User: Here are the target, a DUF3168 domain-containing protein from Bacillales, and an 82-residue minibinder.

Target: MARKTALWPLQVAIFQRLSNDATVTSLVSGVFDHVPSNQPFPYIRIGEPIKEPFTDKTSNGEEVSLVIHTWSDAMGKKQSYDIIEAAENALYGQPLSLSSGFSIVKMDEPRSQVFDDIDGKTNHGVIRVKFWIK

Starting binder: GPEIFLLKARFNLARIREKLARGRSDTAAEYLLDAMMNYQDLKREAKASRGAEREEYARAVAEFREILLEGRRLLAEYRARQ

Co-folded model of the target and the binder:
Amino acid sequence: MARKTALWPLQVAIFQRLSNDATVTSLVSGVFDHVPSNQPFPYIRIGEPIKEPFTDKTSNGEEVSLVIHTWSDAMGKKQSYDIIEAAENALYGQPLSLSSGFSIVKMDEPRSQVFDDIDGKTNHGVIRVKFWIK
Amino acid sequence: GPEIFLLKARFNLARIREKLARGRSDTAAEYLLDAMMNYQDLKREAKASRGAEREEYARAVAEFREILLEGRRLLAEYRARQ
């Protein structure tokens, strides 16, 4: 029996929410699934969602996680933290609507951090988000 | 010591290669991110190291960095061809 999944509906919803949020868009040059060559910093890249079944339930629901990445070349980490705060508020502060009849049962509180990228010059932010969807 | 970090990095790189060979770039990206987090821990331990261990940690940091660059390159190349 074919299983339906919310992976694409969720990715679209996150992309639209972040791309349409006034605070987020004021802080970044763009929000992307795939970042164009030569994209100016700062920007957000939405990682690919990963589906897991519910670990302790027999429901039809699915657990979906993904990482949202921020990239900045500002001195210090303030710009990265500002972008993370805006993105988290956009996603956690109000419900996302999903297409295809899916609904979000729950979203975990986002977990985030900022660190130096491999080159030692770029700030890399990560926001881990997890949704339970039916 | 620093050797465990290198073992973890090599494991993650092998998993990245395996997942990309199977078209699972989502999972490969997770192994790369896990390696990046382990790298932060290694750098922290390297800064705290003293005496003879300092040179061992320095070599481990350099080697770990090369593994990360390779993993990033593989993922970027895969995505560019999609």

Where do they meet?

Advisor: Binder helices 2 and 3 lie against target strands carrying R45, V67, F115, V126 and R128, and loops carrying E48, I50, D117 and I118. The site mixes hydrophobic and charged side chains. Every structure and outcome here is a computational prediction, with nothing measured in a lab.

User: What does R65D+R72V do to the binder?

Advisor: Both helix 3 arginines rest against target I118, and R72 forms a salt bridge with target D117. The pair is predicted to be harmful, and no reliable binding arrangement emerges. Losing the bridge may contribute, though the mutations are not separated.

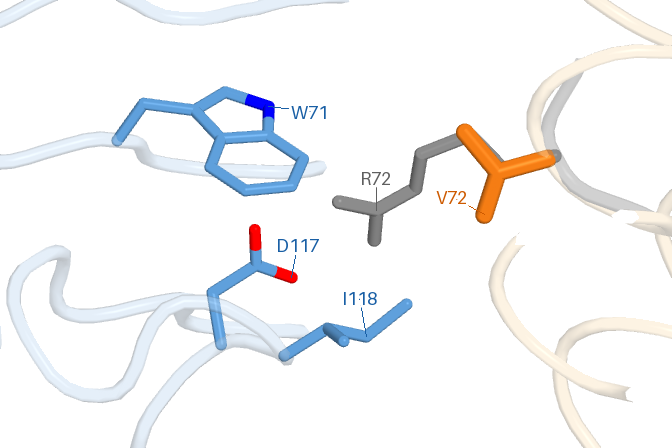
R72V is overlaid on the earlier pose, with the old side chain gray, the new one orange, and target W71, D117 and I118 blue. Each close-up shows one of several predicted models, with close polar atoms joined by dashes; the description keeps to bonds found in a majority of the models.

User: And R72H alone?

Advisor: This replaces just the partner of target D117 and I118. Predicted affinity decreases, and the binder's placement is uncertain. Histidine is shorter and mostly neutral, so it probably cannot maintain the salt bridge.

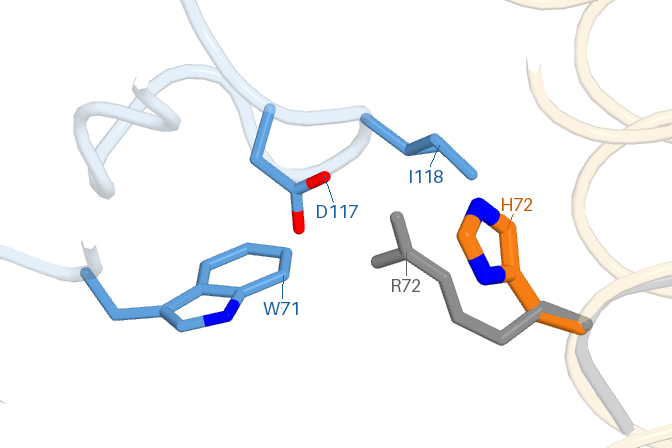
R72H is overlaid on the earlier pose near target W71, D117 and I118.

User: What about S25K+M37V?

Advisor: On helix 2, S25 grazes target E48, while M37 lies against target Q113 and F115. The mutant is predicted to be harmful. Valine may lack the reach of methionine, but without a dependable pose neither mutation can be singled out.

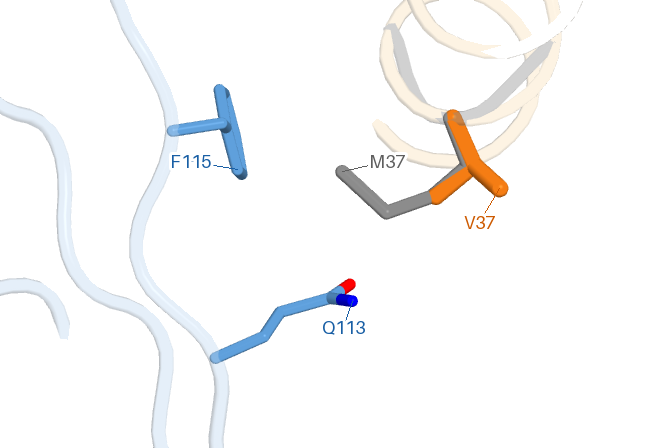
M37V is superimposed on the earlier pose beside target Q113 and F115.

User: How does E30L+R65F fare?

Advisor: Binder E30 touches target I50 and pairs with target R128, while binder R65 meets target I118. Predicted affinity falls, leaving the new contacts unclear. Leucine cannot form a salt bridge, which is one possible cause.

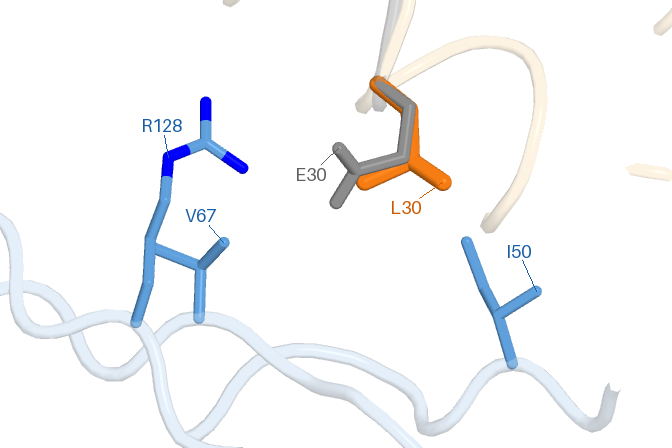
E30L is overlaid on the earlier pose near target I50, V67 and R128.

User: What happens with S25A?

Advisor: The serine only brushes target E48. Alanine is predicted to be helpful, and this mutant replaces the starting design as the current lead. A25 makes no consistent target contact, so contacts do not explain the gain; alanine's preference for helices might.

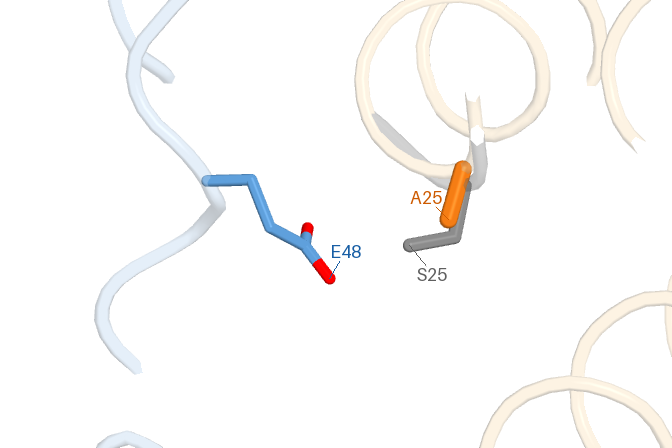
S25A is shown beside target E48.

User: And R72D+R79D?

Advisor: Binder R72 bridges to target D117 and touches I118. Binder R79 bridges to target E48, close to the target's positive R45. Predicted affinity decreases sharply, with no trustworthy pose. Putting acids opposite two target acids plausibly turns attraction into repulsion.

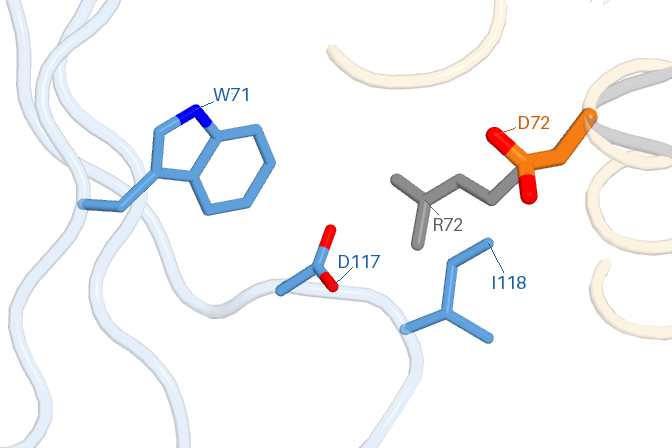
R72D is superimposed on the earlier pose near target W71, D117 and I118.

User: What does R79M do by itself?

Advisor: It removes both the attraction to target E48 and the like charge near target R45. This is predicted to be very harmful, and the binder has no settled position. The salt bridge seems to be worth more than any relief from repulsion.

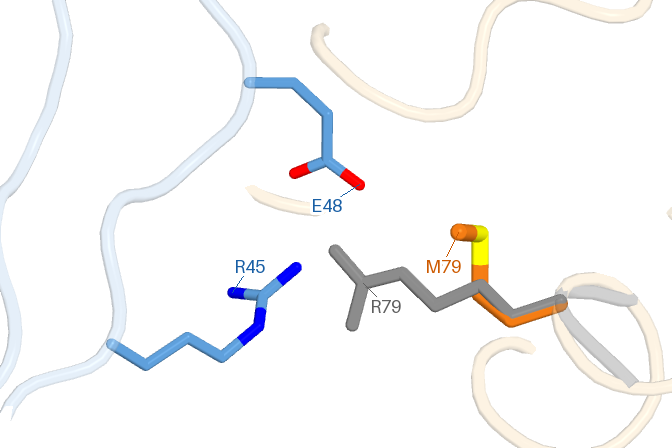
R79M is overlaid on the earlier pose beside target R45 and E48.

User: What about L33Y+R65F?

Advisor: L33, on helix 2, nestles among target V67, F115 and V126, while binder R65 touches target I118. Predicted affinity drops steeply, and the docking is unreliable. Tyrosine may be too large and polar for that patch, although R65F could share the blame.

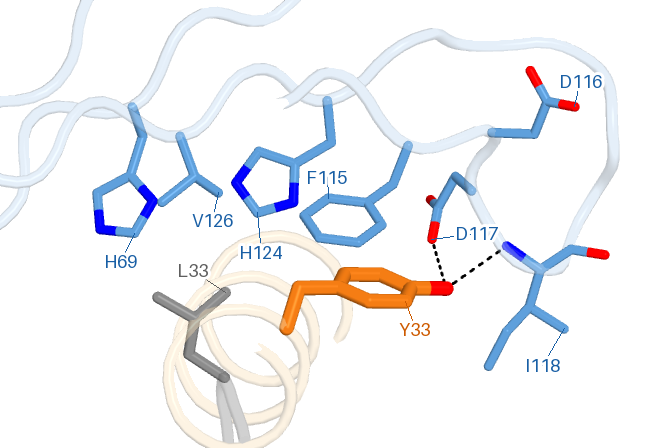
L33Y is shown with target residues including H69, F115, H124 and V126.

User: How about D26H+A29N+K43N+L69I?

Advisor: Binder D26 contacts target I50, A29 has no regular partner, K43 skims target D116, and L69 meets target I118. The set is predicted to be strongly harmful. With four changes and no credible pose, the cause stays unresolved.

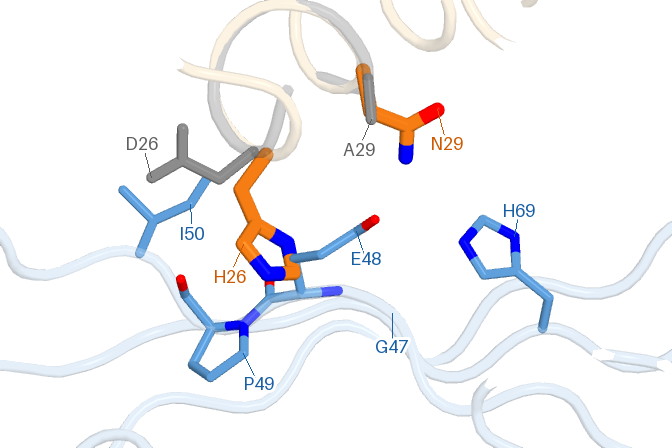
D26H+A29N is overlaid on the earlier pose near target E48, I50 and H69.

User: And Q40F?

Advisor: Q40, on helix 2, rests against target F115. Predicted affinity decreases greatly, and no clear arrangement emerges. Aromatic rings can pack well together, but a rigid phenylalanine may not fit here.

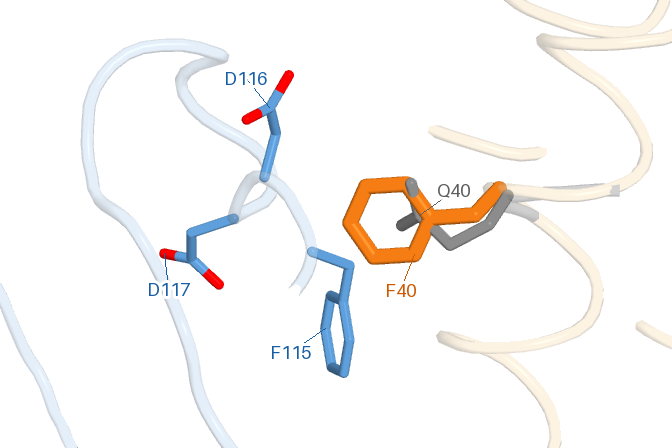
Q40F is superimposed on the earlier pose beside target F115, D116 and D117.

User: What does D26G+M37L do?

Advisor: Binder D26 lies against target I50, and M37 against target Q113 and F115. Predicted affinity increases greatly, making this the current lead, with S25A retained. G26 just grazes target E48 and I50, L37 keeps target F115, and binder A25 now settles against target E48. Removing an acid near E48 may let the helix approach, and leucine may suit the aromatic surface, but their contributions are not separated.

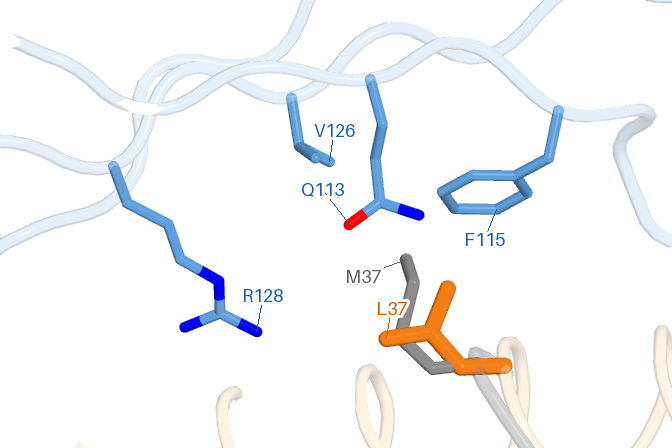
M37L is shown with target Q113, F115, V126 and R128.

User: What about F11E?

Advisor: F11 sits on binder helix 1, without a lasting target contact. The mutation is predicted to be harmless but brings no clear gain, so it is not carried forward. E11 also has no steady partner, which probably explains the tolerance.

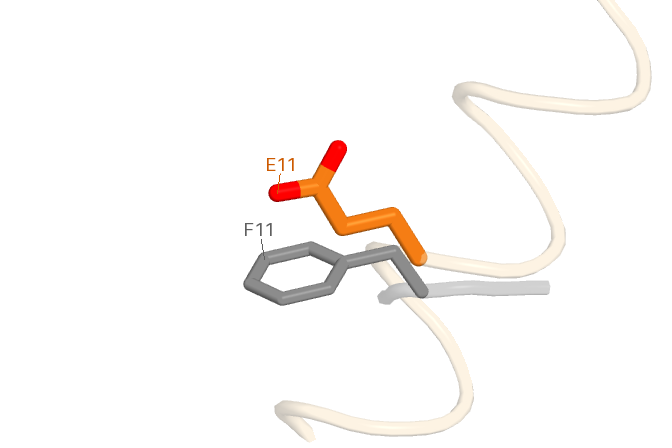
F11E is shown with no target residue near enough to draw.

User: And M36I?

Advisor: M36, on helix 2, spans target F115, D117 and I118. In the current lead, the swap is predicted to be very harmful. I36 retains only target F115, suggesting that with these neighbors the shorter, branched side chain cannot reach the loop.

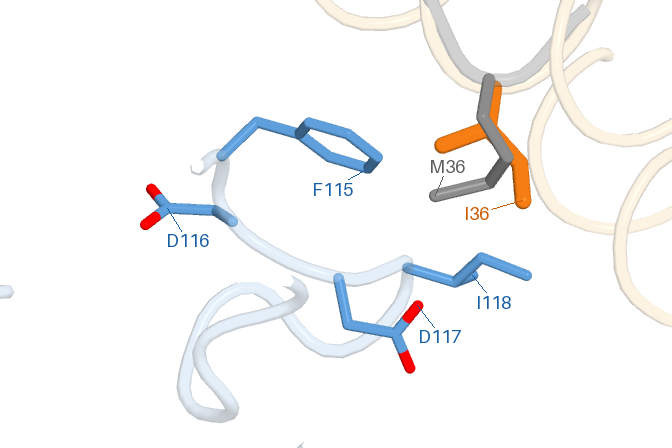
M36I is shown with target F115, D116, D117 and I118.

User: How does T27R+A29D+L33I+E53T fare?

Advisor: Binder T27 brushes target I50, A29 brushes target E48, and L33 sits on target V67, F115 and V126. Binder E53 has no stable partner. The combination is predicted to be helpful and becomes the current lead.

R27 lies along target I50 and forms a salt bridge with target E52. D29 hydrogen-bonds to target H69, despite the nearby negative E48. I33 contacts target V67, H69 and V126, while T53 remains unengaged. The new polar links may outweigh the repulsion, though no single mutation can take the credit.

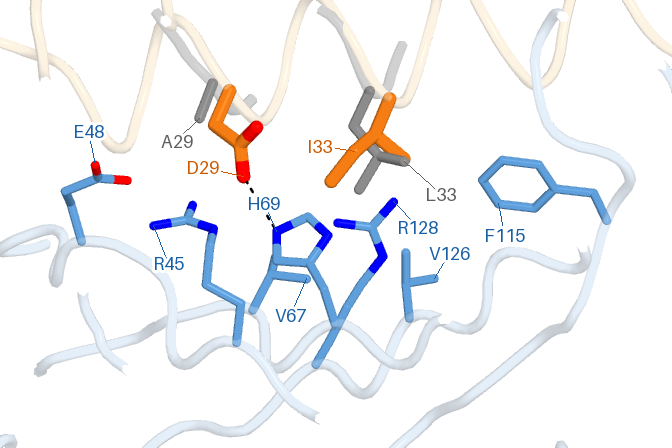
L33I+A29D is shown with target residues including E48, V67, H69 and V126.

User: What happens with G26N+R27M+I33Y+M36V?

Advisor: Binder G26 skims target E48 and I50, and R27 engages target I50 and E52. I33 covers target V67, H69 and V126, while M36 spans target F115, D117 and I118. Predicted affinity decreases sharply, without a dependable pose. Tyrosine may again crowd position 33, but the lost charge at 27 or shorter reach at 36 could also matter.

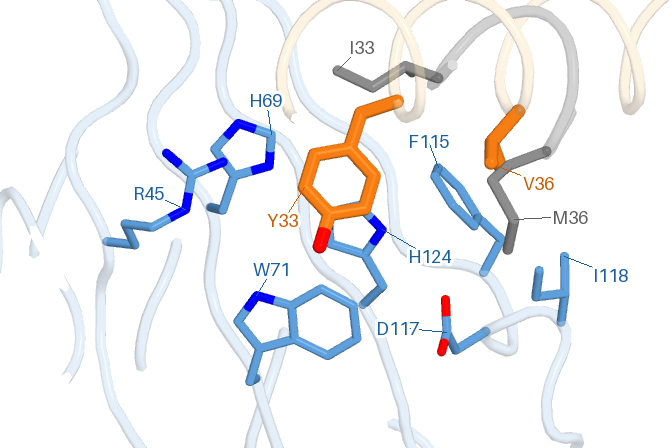
I33Y+M36V is shown with target residues including H69, F115 and I118.

User: And E30Y+K43E?

Advisor: Binder E30 touches target I50 and bridges to R128, while binder K43 lightly meets target D116. The pair is predicted to be harmful. Y30 only grazes target I50, V67 and R128, and E43 has no consistent partner. Target I118 gains binder Y39 but loses binder L68 and R72, suggesting a shifted interface, perhaps through loss of the salt bridge.

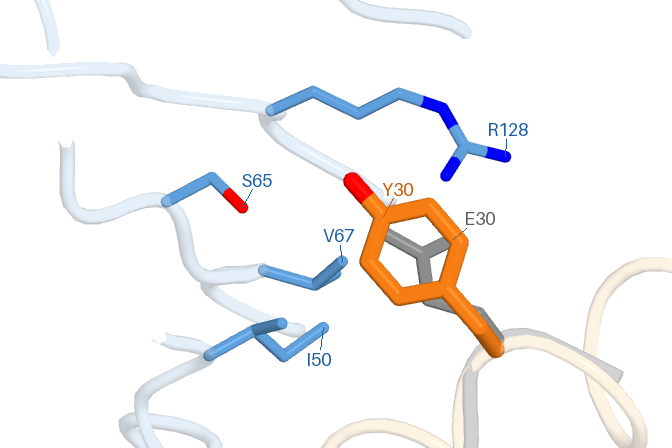
E30Y is shown with target I50, S65, V67 and R128.

User: What about M36I+Q40N?

Advisor: Binder M36 contacts target F115, D117 and I118. Binder Q40 touches target F115 and hydrogen-bonds to the backbone of target D116. Predicted affinity increases, and this becomes the current lead.

I36 reaches both target F115 and I118, N40 keeps the backbone bond, and binder I33 gains target F115. Binder E30 leaves target I50, and binder R65 leaves target I118. Since M36I alone is predicted to be very harmful in an earlier lead, its effect appears to depend on context. The shorter N40, the intervening mutations, or both may let isoleucine fit.

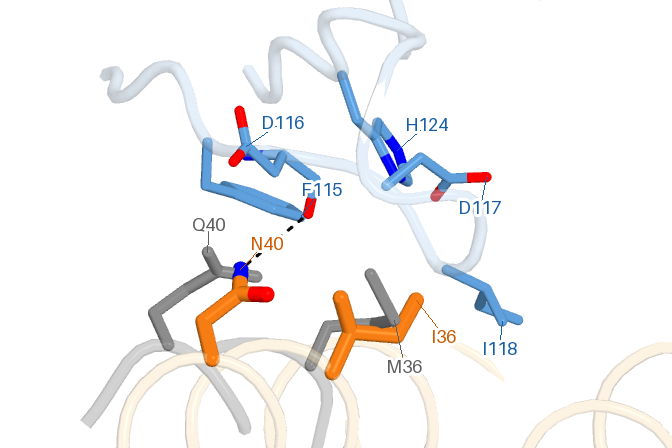
M36I+Q40N is shown with target residues including F115, D116 and I118.

User: How about D29E+I36T?

Advisor: Binder D29 bonds to target H69 near E48, and binder I36 rests on target F115 and I118. The mutant is predicted to be harmful. E29 keeps its hydrogen bond, leans on H69 and adds a salt bridge to target R45, still near E48. However, T36 holds only target F115, binder I33 loses target H69 and V126, and binder R72 loses target I118. The added bridge apparently cannot repay the lost packing.

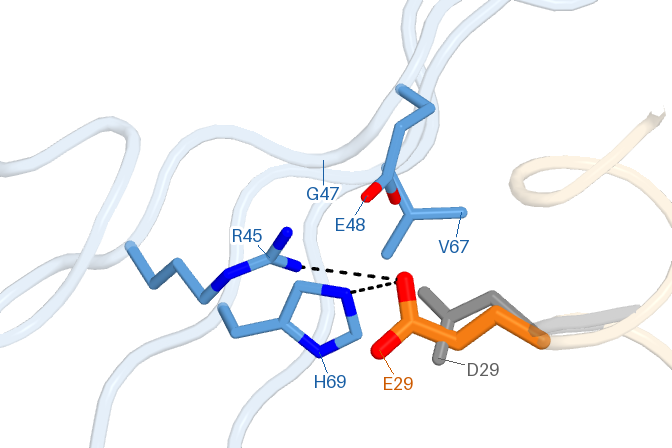
D29E is shown with target residues including R45, E48 and H69.

User: And N40L+R79P?

Advisor: Binder N40 bonds to the backbone of target D116, while binder R79 lies against target R45 and pairs with E48. Predicted affinity decreases. L40 touches target F115 but loses the hydrogen bond, and P79 has no steady partner. Binder D29 trades its closeness to target E48 for a bridge to R45, and binder I33 loses target F115. The missing polar links are plausible causes, and proline may also distort helix 3.

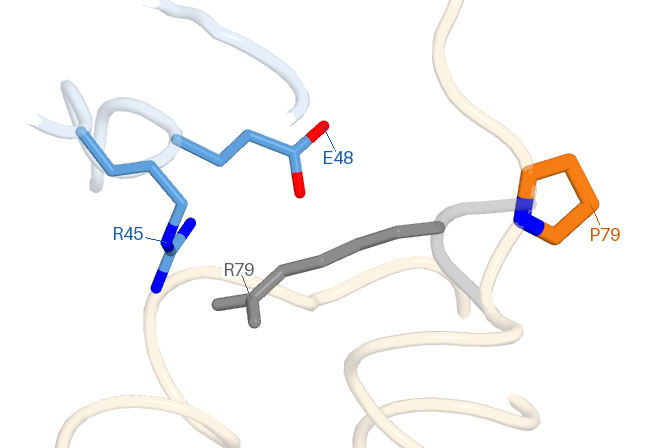
R79P is shown with target R45 and E48.

User: Which design is best overall?

Advisor: It combines S25A+D26G+T27R+A29D+L33I+M36I+M37L+Q40N+E53T. Its predicted affinity is far higher than that of the starting binder, and its interface is modelled with confidence.

Final binder: GPEIFLLKARFNLARIREKLARGRAGRADEYLIDAILNYNDLKREAKASRGATREEYARAVAEFREILLEGRRLLAEYRARQ

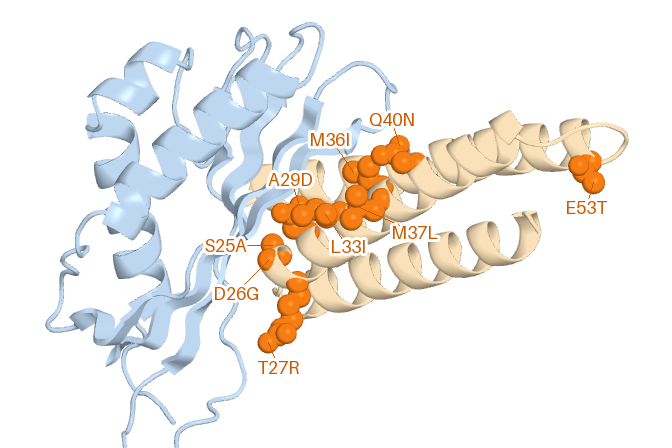
The whole final complex shows the target in pale blue and the binder in pale orange, with side chains that differ from the start as orange spheres.

User: What does this target want from a binder?

Advisor: The predictions favor an aliphatic stripe on helix 2: I33 over target V67, H69, F115 and V126, I36 against target F115 and I118, and L37 on F115. Binder Y39, L68 and L69 also gather around target I118.

Around that center, they favor binder E30, R72 and R79 forming salt bridges with target R128, D117 and E48, respectively. The arginines have the clearest support, from single mutations. The best design also has small residues at 25 and 26, and hydrogen bonds from binder D29 to target H69, N40 to the target D116 backbone, and R27 to the target K51 backbone, which replaces its earlier bridge to E52.

The predictions argue against removing or reversing the charges at 30, 72 and 79, and against phenylalanine at 40. Tyrosine at 33 and threonine at 36 also look unfavorable, though only combined mutations support that. Position 36 is best chosen together with its neighbors, so that its hydrophobic side chain reaches both target F115 and I118.